# Designing a minibinder against a DUF6429 protein

The binder covered a surface made of a largely hydrophobic loop and an adjoining stretch of loop and strand, bearing tyrosines and charged side chains. This surface belonged to a DUF6429 domain-containing protein from Bacillota.

Target sequence: MRNPNQAVEELTLILMYLTRYNETLIPGYPDDIRSLKGYSFSAINKLANDELIYQGKHPSKSKYISFSDEGIQRAQELLNEYNIADWKNGE

Starting binder, a helical design of 86 residues: SKKEKEKIKKEIDELLKKNKEYLDENGKAKEPNSPESIELNKLLIEKYAQLLGITPKELLKIIKKFAVEKEYSKSPAEFVKEIQSQ

This is the structural model for those sequences.
């Protein structure tokens, strides 16, 4: 059973995942998966400390976060656990 | 080793020279999505990963982390140089 702090962290990751976008960094390689900041600094920092997202060397200067592979997997697990559909037509 | 790193640096320089017709004066791809530019990117990532003593996958993670702060549209060479200067 989740306490409120766990719920904030999990829901923040879910929100970032549902609002994600792709950015090509190096043509020929998979796109970077990003989300814009707009969430509590403590939640973002905790998710970054757990390496579920990357926020850069100077967190206050970046406008977005980038998902790690582990962060994508965790977000997908949380969507399923919370019974939340992703955007894709395959529901 | 220092000798192996210097050899890899020379190989990178030669790779860039062989492909200079696909690069502009700033070293960026003229046609970023062309097969030639994509192949060059793959070769450069492999060589820079060797130079740093890490896997290409680990190098791509570092580039991703670096990009999130700088919002750069830099070449692989520019990313590695910036990372090394830190």

All structures and changes in binding were computed, and none was checked by measurement. Each variant carried three substitutions in the binder and was compared with the template, the best design up to that point.

## The hydrophobic loop and the neighbouring strand

The complex bearing N41Y/I45V/K64E was predicted to be far looser than with the template. No reliable binding mode emerged. Binder N41 had hydrogen-bonded to the backbone of target P27, I45 had rested against target I26 and Y29, and K64 had lain beside target D32, where a glutamate might have been repelled.

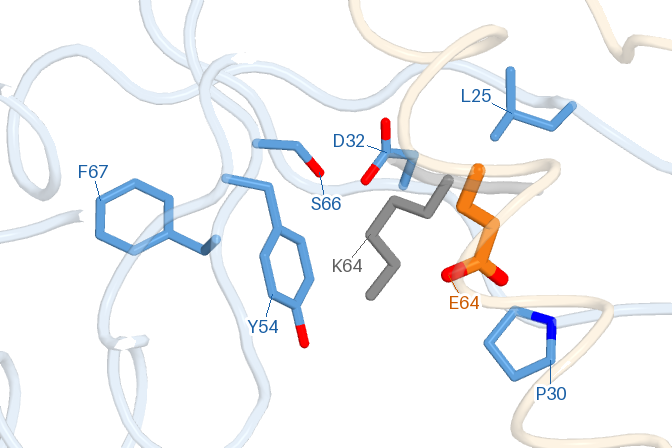
K64E, laid onto the earlier design's pose near target D32 and Y54, with the old side chain gray, the new one orange and target residues blue. Each close-up shows one of several predicted models, with close polar atoms joined by dashes; a bond that most other predictions lack is treated as absent in the text.

V68S/E69K/E71D probably impaired binding severely, and the model could not place the binder with confidence. Binder V68 had nestled against target Y64 and I65, while E69 had hydrogen-bonded to the backbone of target K57 and H58. Serine offered less nonpolar surface, and lysine could not accept hydrogen bonds.

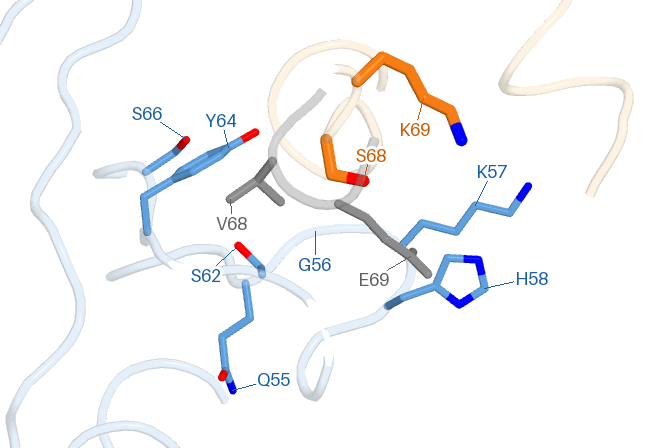
V68S and E69K near target G56, K57, H58 and Y64.

Predicted binding after P32F/I38Q/I63L was much weaker, with an uncertain pose. In helix 2, binder I38 had covered target P27 and G28, a nonpolar patch that plausibly suited glutamine poorly. Binder I63 had met target I26, whereas P32 had only grazed the loop.

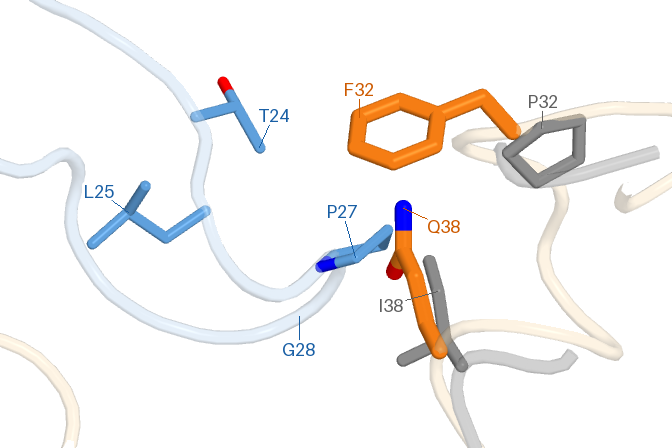
I38Q and P32F near target P27 and G28.

The computed verdict on P32N/A67V/E71K was greatly reduced binding, again without a dependable pose. Binder A67 had sat against target L25, its backbone hydrogen-bonded to target Y64. A branched valine may have crowded that spot; the other two positions had been marginal.

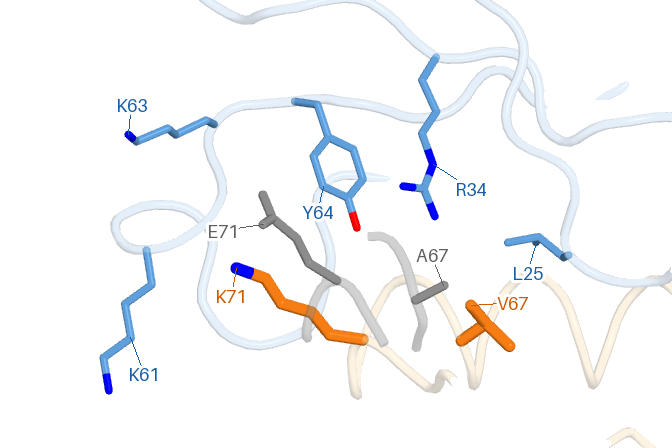
A67V and E71K near target L25, K63 and Y64.

## Binder helices and their connecting loops

Predicted binding after K42L/K65Q/A67L: sharply reduced. The pose was unresolved. Binder K42 and K65 had leaned on target Y29 and Y54 respectively, and a lysine's long carbon chain suits an aromatic ring. Replacing them, or enlarging binder A67, could have been responsible.

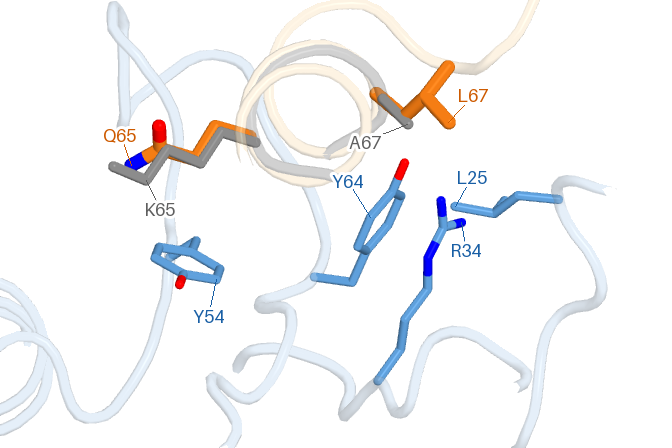
A67L and K65Q near target L25, Y54 and Y64.

With K57M/E69S/Q86H, the modelled complex was much looser than with the template, and no trustworthy arrangement appeared. Binder K57 and Q86 had hardly reached the target. Suspicion therefore fell on binder E69, since serine may have been too short to reach the backbone of target K57 and H58.

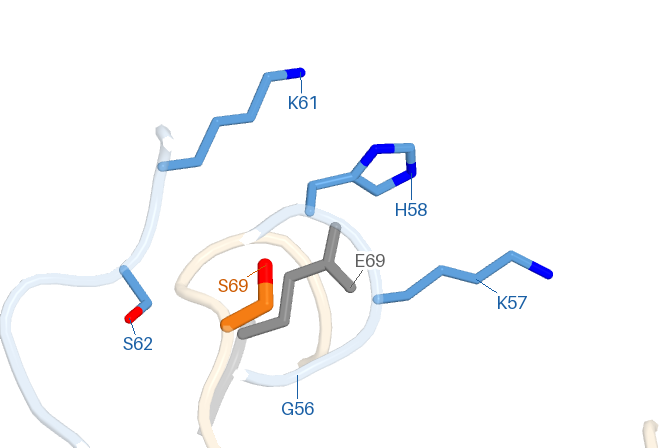
E69S near target G56, K57 and H58.

K9L/L40I/E78K was predicted to improve binding greatly, and this variant became the template. None of these positions, in helices 1, 2 and 5, touched the target steadily before or after. Yet the pose shifted: binder K28 formed a salt bridge with target E23, and binder P32 and N41 settled against target P27. Binder N41 gave up its hydrogen bond, and I63 and A67 left target I26 and L25. The substitutions may have acted indirectly, through the binder's own fold.

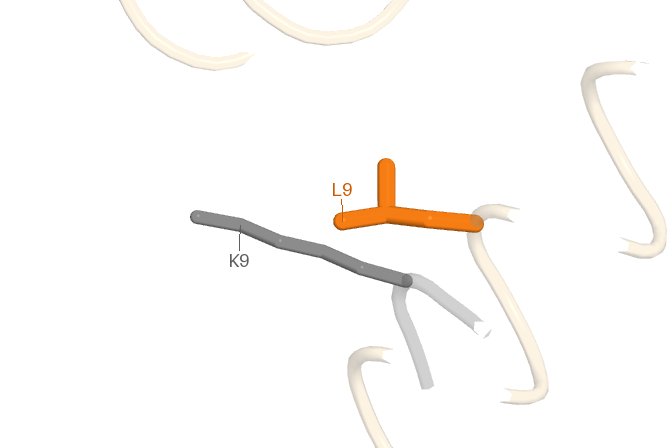
K9L, with no target residue close enough to be drawn.

Modelled binding after L60V/A67W/Q86I was weaker. In its loop, binder A67 now only brushed the target, whereas tryptophan spread across target Q55, G56, Y64 and their neighbours and hydrogen-bonded to target S66. Binder V60 still met target I26 and Y29. However, binder N41 lost target I26, and binder K64 lost target Y54 and its hydrogen bond to target F67. A larger local footprint did not ensure a better design.

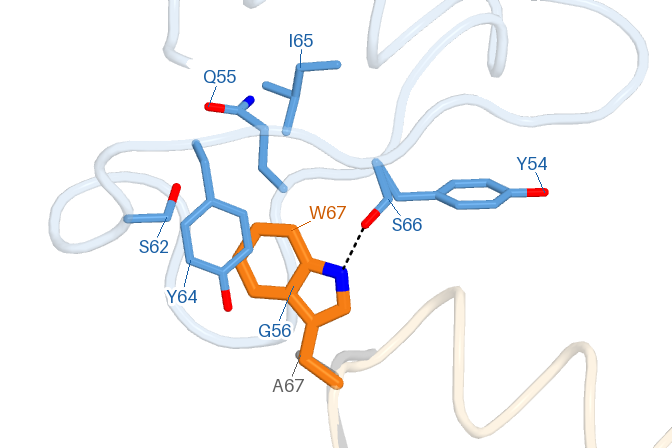
A67W near target Q55, G56, Y64 and S66.

The predicted verdict on P32Y/N41F/Y72I was essentially unchanged binding, so the template stayed. Binder F41 kept the contacts with target I26 and P27, and I72 still reached target I26, consistent with a loop that accepts nonpolar partners. Binder Y32 left target P27, and the salt bridge to target E23 disappeared, without an evident net cost.

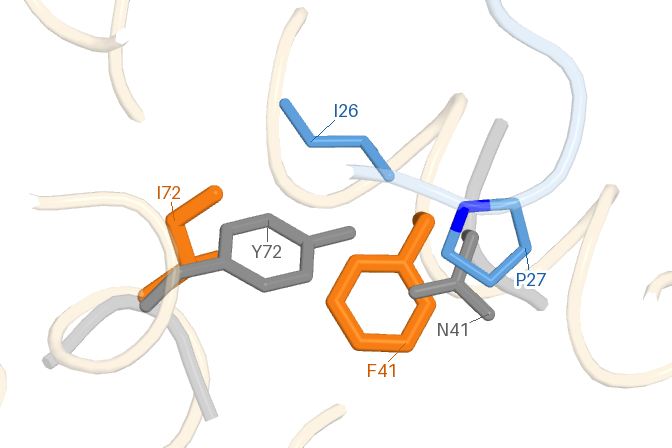
N41F and Y72I near target I26 and P27.

Computed binding after A29S/N41V/E69K: strongly reduced. Binder V41 scarcely reached target I26 and P27. In the template's pose, binder E69 had formed a salt bridge with target R34; lysine lost this, although it hydrogen-bonded to the backbone of target L25. The backbone hydrogen bond between binder F66 and target K57 also went, leaving several possible causes.

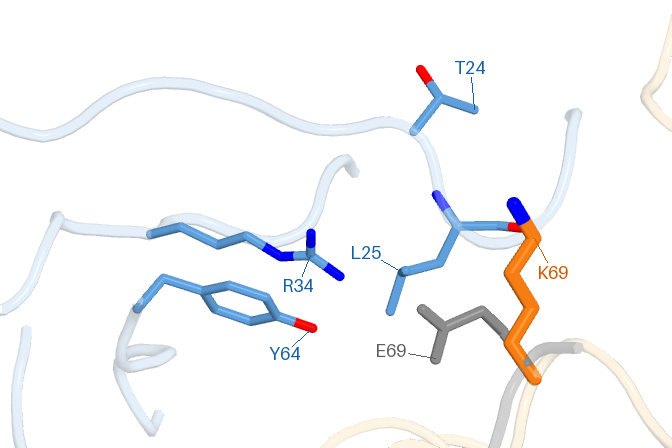
E69K near target L25 and R34.

## The surface around target E51 and Y54

The complex formed with I45V/K64I/K65Y was expected to be far looser than with the template. Binder K65, in helix 3, had made a salt bridge with target E51, lain against target Y54 and shared a backbone hydrogen bond with target G56. Tyrosine kept the ring contact but lost the charge pair, and its backbone bond moved to target K57. Binder I64 lost the hydrogen bond to target F67, while V45 kept its partners. The polar losses seemed the likelier cause.

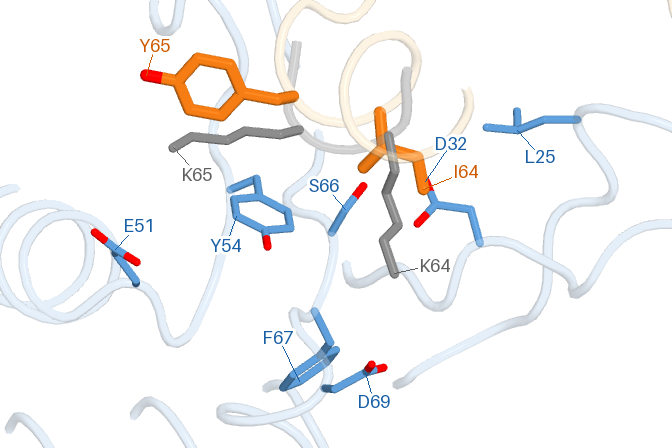
K64I and K65Y near target D32, E51, Y54 and F67.

A29L/S37G/K61E probably weakened binding substantially. Binder E61 gained a hydrogen bond to target Y54 but brought negative charge close to target D69, and the bridge from binder K65 to target E51 broke. Repulsion was a reasonable explanation, although binder positions 29 and 37 also lost their light contact with target P27, and glycine can destabilize a helix.

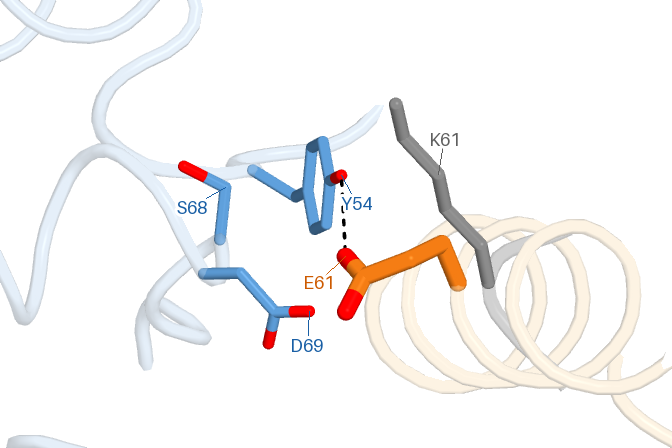
K61E near target Y54 and D69.

Expected binding after I45F/K65W/Y72I was much weaker. Binder W65 lay against target Y54 and G56 without the salt bridge or backbone hydrogen bond. Binder F45 retained target I26 and Y29, but the pose shifted, and I72 came away from target I26. Since Y72I had appeared in a neutral variant, the two bulky aromatics were the stronger suspects.

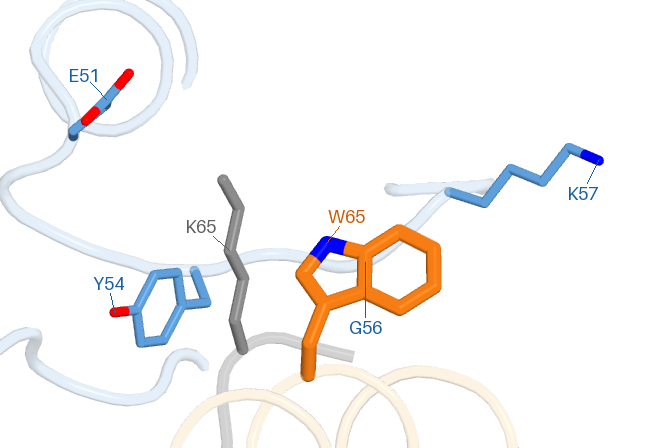
K65W near target E51, Y54 and G56.

The modelled verdict on P32E/L60M/E82L was about the same binding, and the template was kept. Flexible, nonpolar methionine preserved the contacts of binder L60 with target I26 and Y29. Binder E32 left target P27 as N33 moved in, and binder L82 gave up a salt bridge with target K57, suggesting that this charge pair was dispensable.

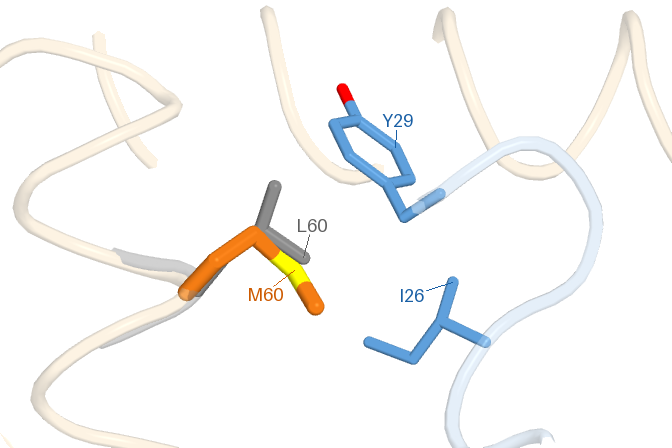
L60M near target I26 and Y29.

## The acidic patch and the rim of the loop

Predicted binding after K61L/K65D/Y72W: markedly reduced. Short, acidic D65 could not pair with target E51 and barely reached target Y54. Binder L61 and W72 made no lasting contact, and the backbone bond from binder F66 to target K57 was lost. A new bridge between binder K64 and target D32 apparently did not compensate.

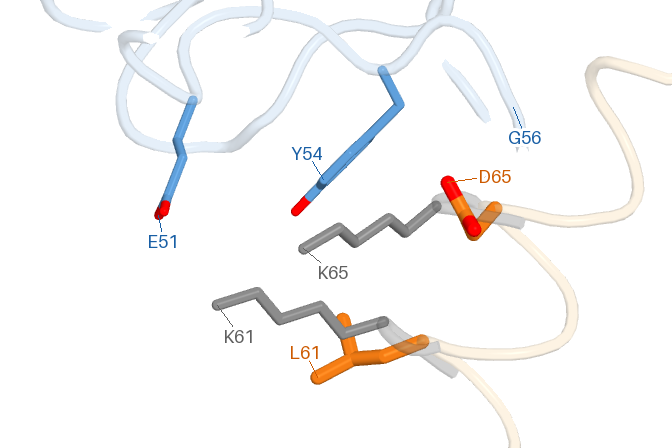
K65D and K61L near target E51, Y54 and G56.

The complex bearing E25K/E31D/E46I was predicted to be tighter than with the template, which this variant replaced. None of the three positions contacted the target steadily, and the only gain was binder K42 against target Y29. The contacts explained little, although removing net negative charge may have helped opposite an acidic surface.

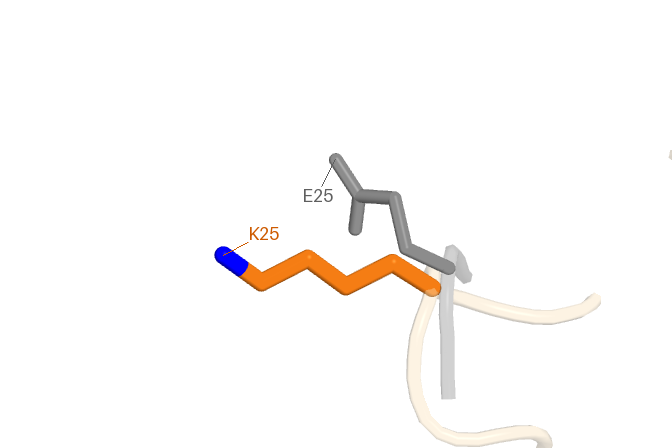
E25K, with no target residue near enough to be drawn.

K28H/P32Y/F66S was computed to impair binding heavily. Histidine, shorter and mostly uncharged, lost the salt bridge from binder K28 to target E23. Binder Y32 kept target T24 and P27, and binder S66 kept its backbone bond to target K57, while binder S37 and L60 slipped from target P27 and I26. Because that bridge had vanished before without net harm, the phenylalanine may have mattered, perhaps by supporting the fold.

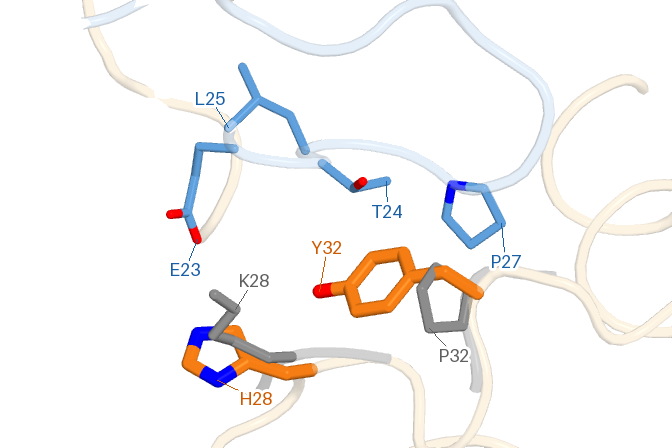
P32Y and K28H near target E23, T24 and P27.

Modelled binding after N41D/K65V/Y72M was far weaker. Binder V65 retained target Y54 but neither the bridge to target E51 nor the backbone bond to target G56. Binder D41 held its contacts while placing a charge against the nonpolar loop, and M72 only skimmed target I26. Every variant replacing binder K65 had fared badly, though none changed it alone.

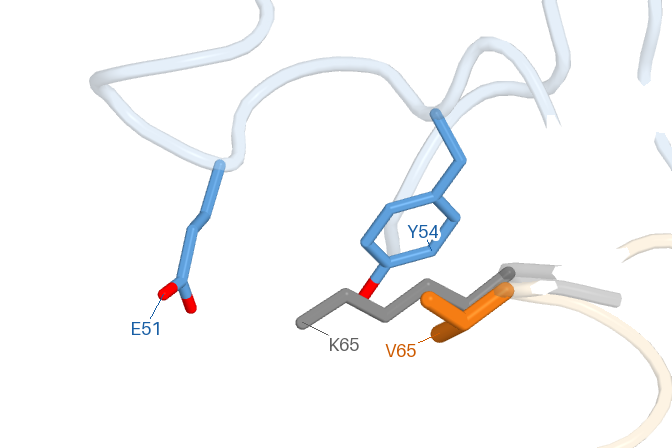
K65V near target E51 and Y54.

The predicted verdict on A29V/K61R/E69R was improved binding, and all three were kept. Binder V29 filled out a faint contact with target P27. Binder R61 formed a salt bridge with target E51 and lay against target Y54. Binder R69 surrendered the bridge to target R34 but extended across target L25 and I26, a reach that lysine had not shown. Binder K64 lost its hydrogen bond to target F67. No single substitution could be credited.

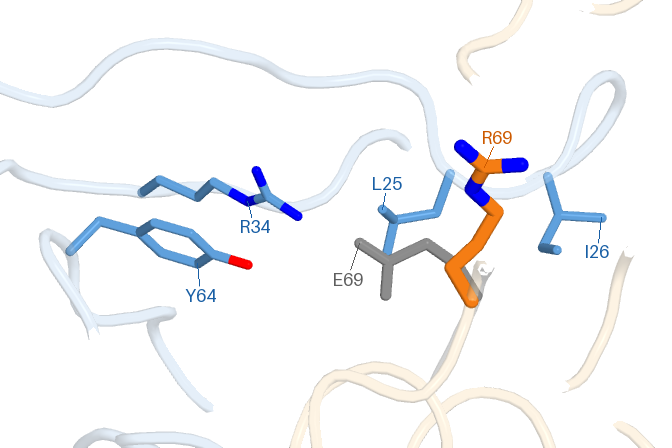
E69R near target L25, I26 and R34.

## What the target wanted

The best design combined K9L/L40I/E78K, E25K/E31D/E46I and A29V/K61R/E69R. It had a confidently modelled interface and was predicted to bind far better than the starting design.

Final binder: SKKEKEKILKEIDELLKKNKEYLDKNGKVKDPNSPESIEINKLLIIKYAQLLGITPKELLRIIKKFAVRKEYSKSPAKFVKEIQSQ

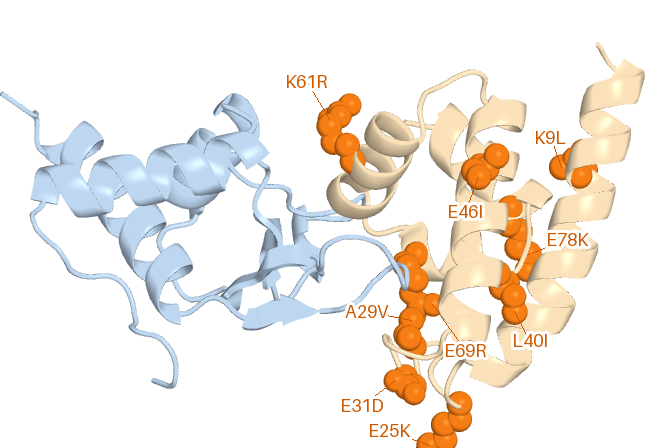
The final complex, with the target pale blue, the binder pale orange and side chains that differ from the start as orange spheres.

The predictions favored nonpolar cover for target L25 through Y29, supplied by binder V29, I38, I45, L60 and Y72, together with N41 and the long side chains of K42 and R69. Methionine at binder position 60 and phenylalanine at 41 appeared tolerable, and position 32 accepted varied chemistry.

Around target D32, E51 and Y54, they favored long, positive side chains at binder positions 61, 64 and 65, able to rest on the tyrosine and approach the acids. Backbone hydrogen bonds from binder residues 65 to 67 to target G56 and K57 completed the interface, and positions away from the target also seemed to matter.

The predictions argued against acids facing that acidic patch, replacing binder K65 or F66, and enlarging binder A67. Each warning was an inference from substitutions made together.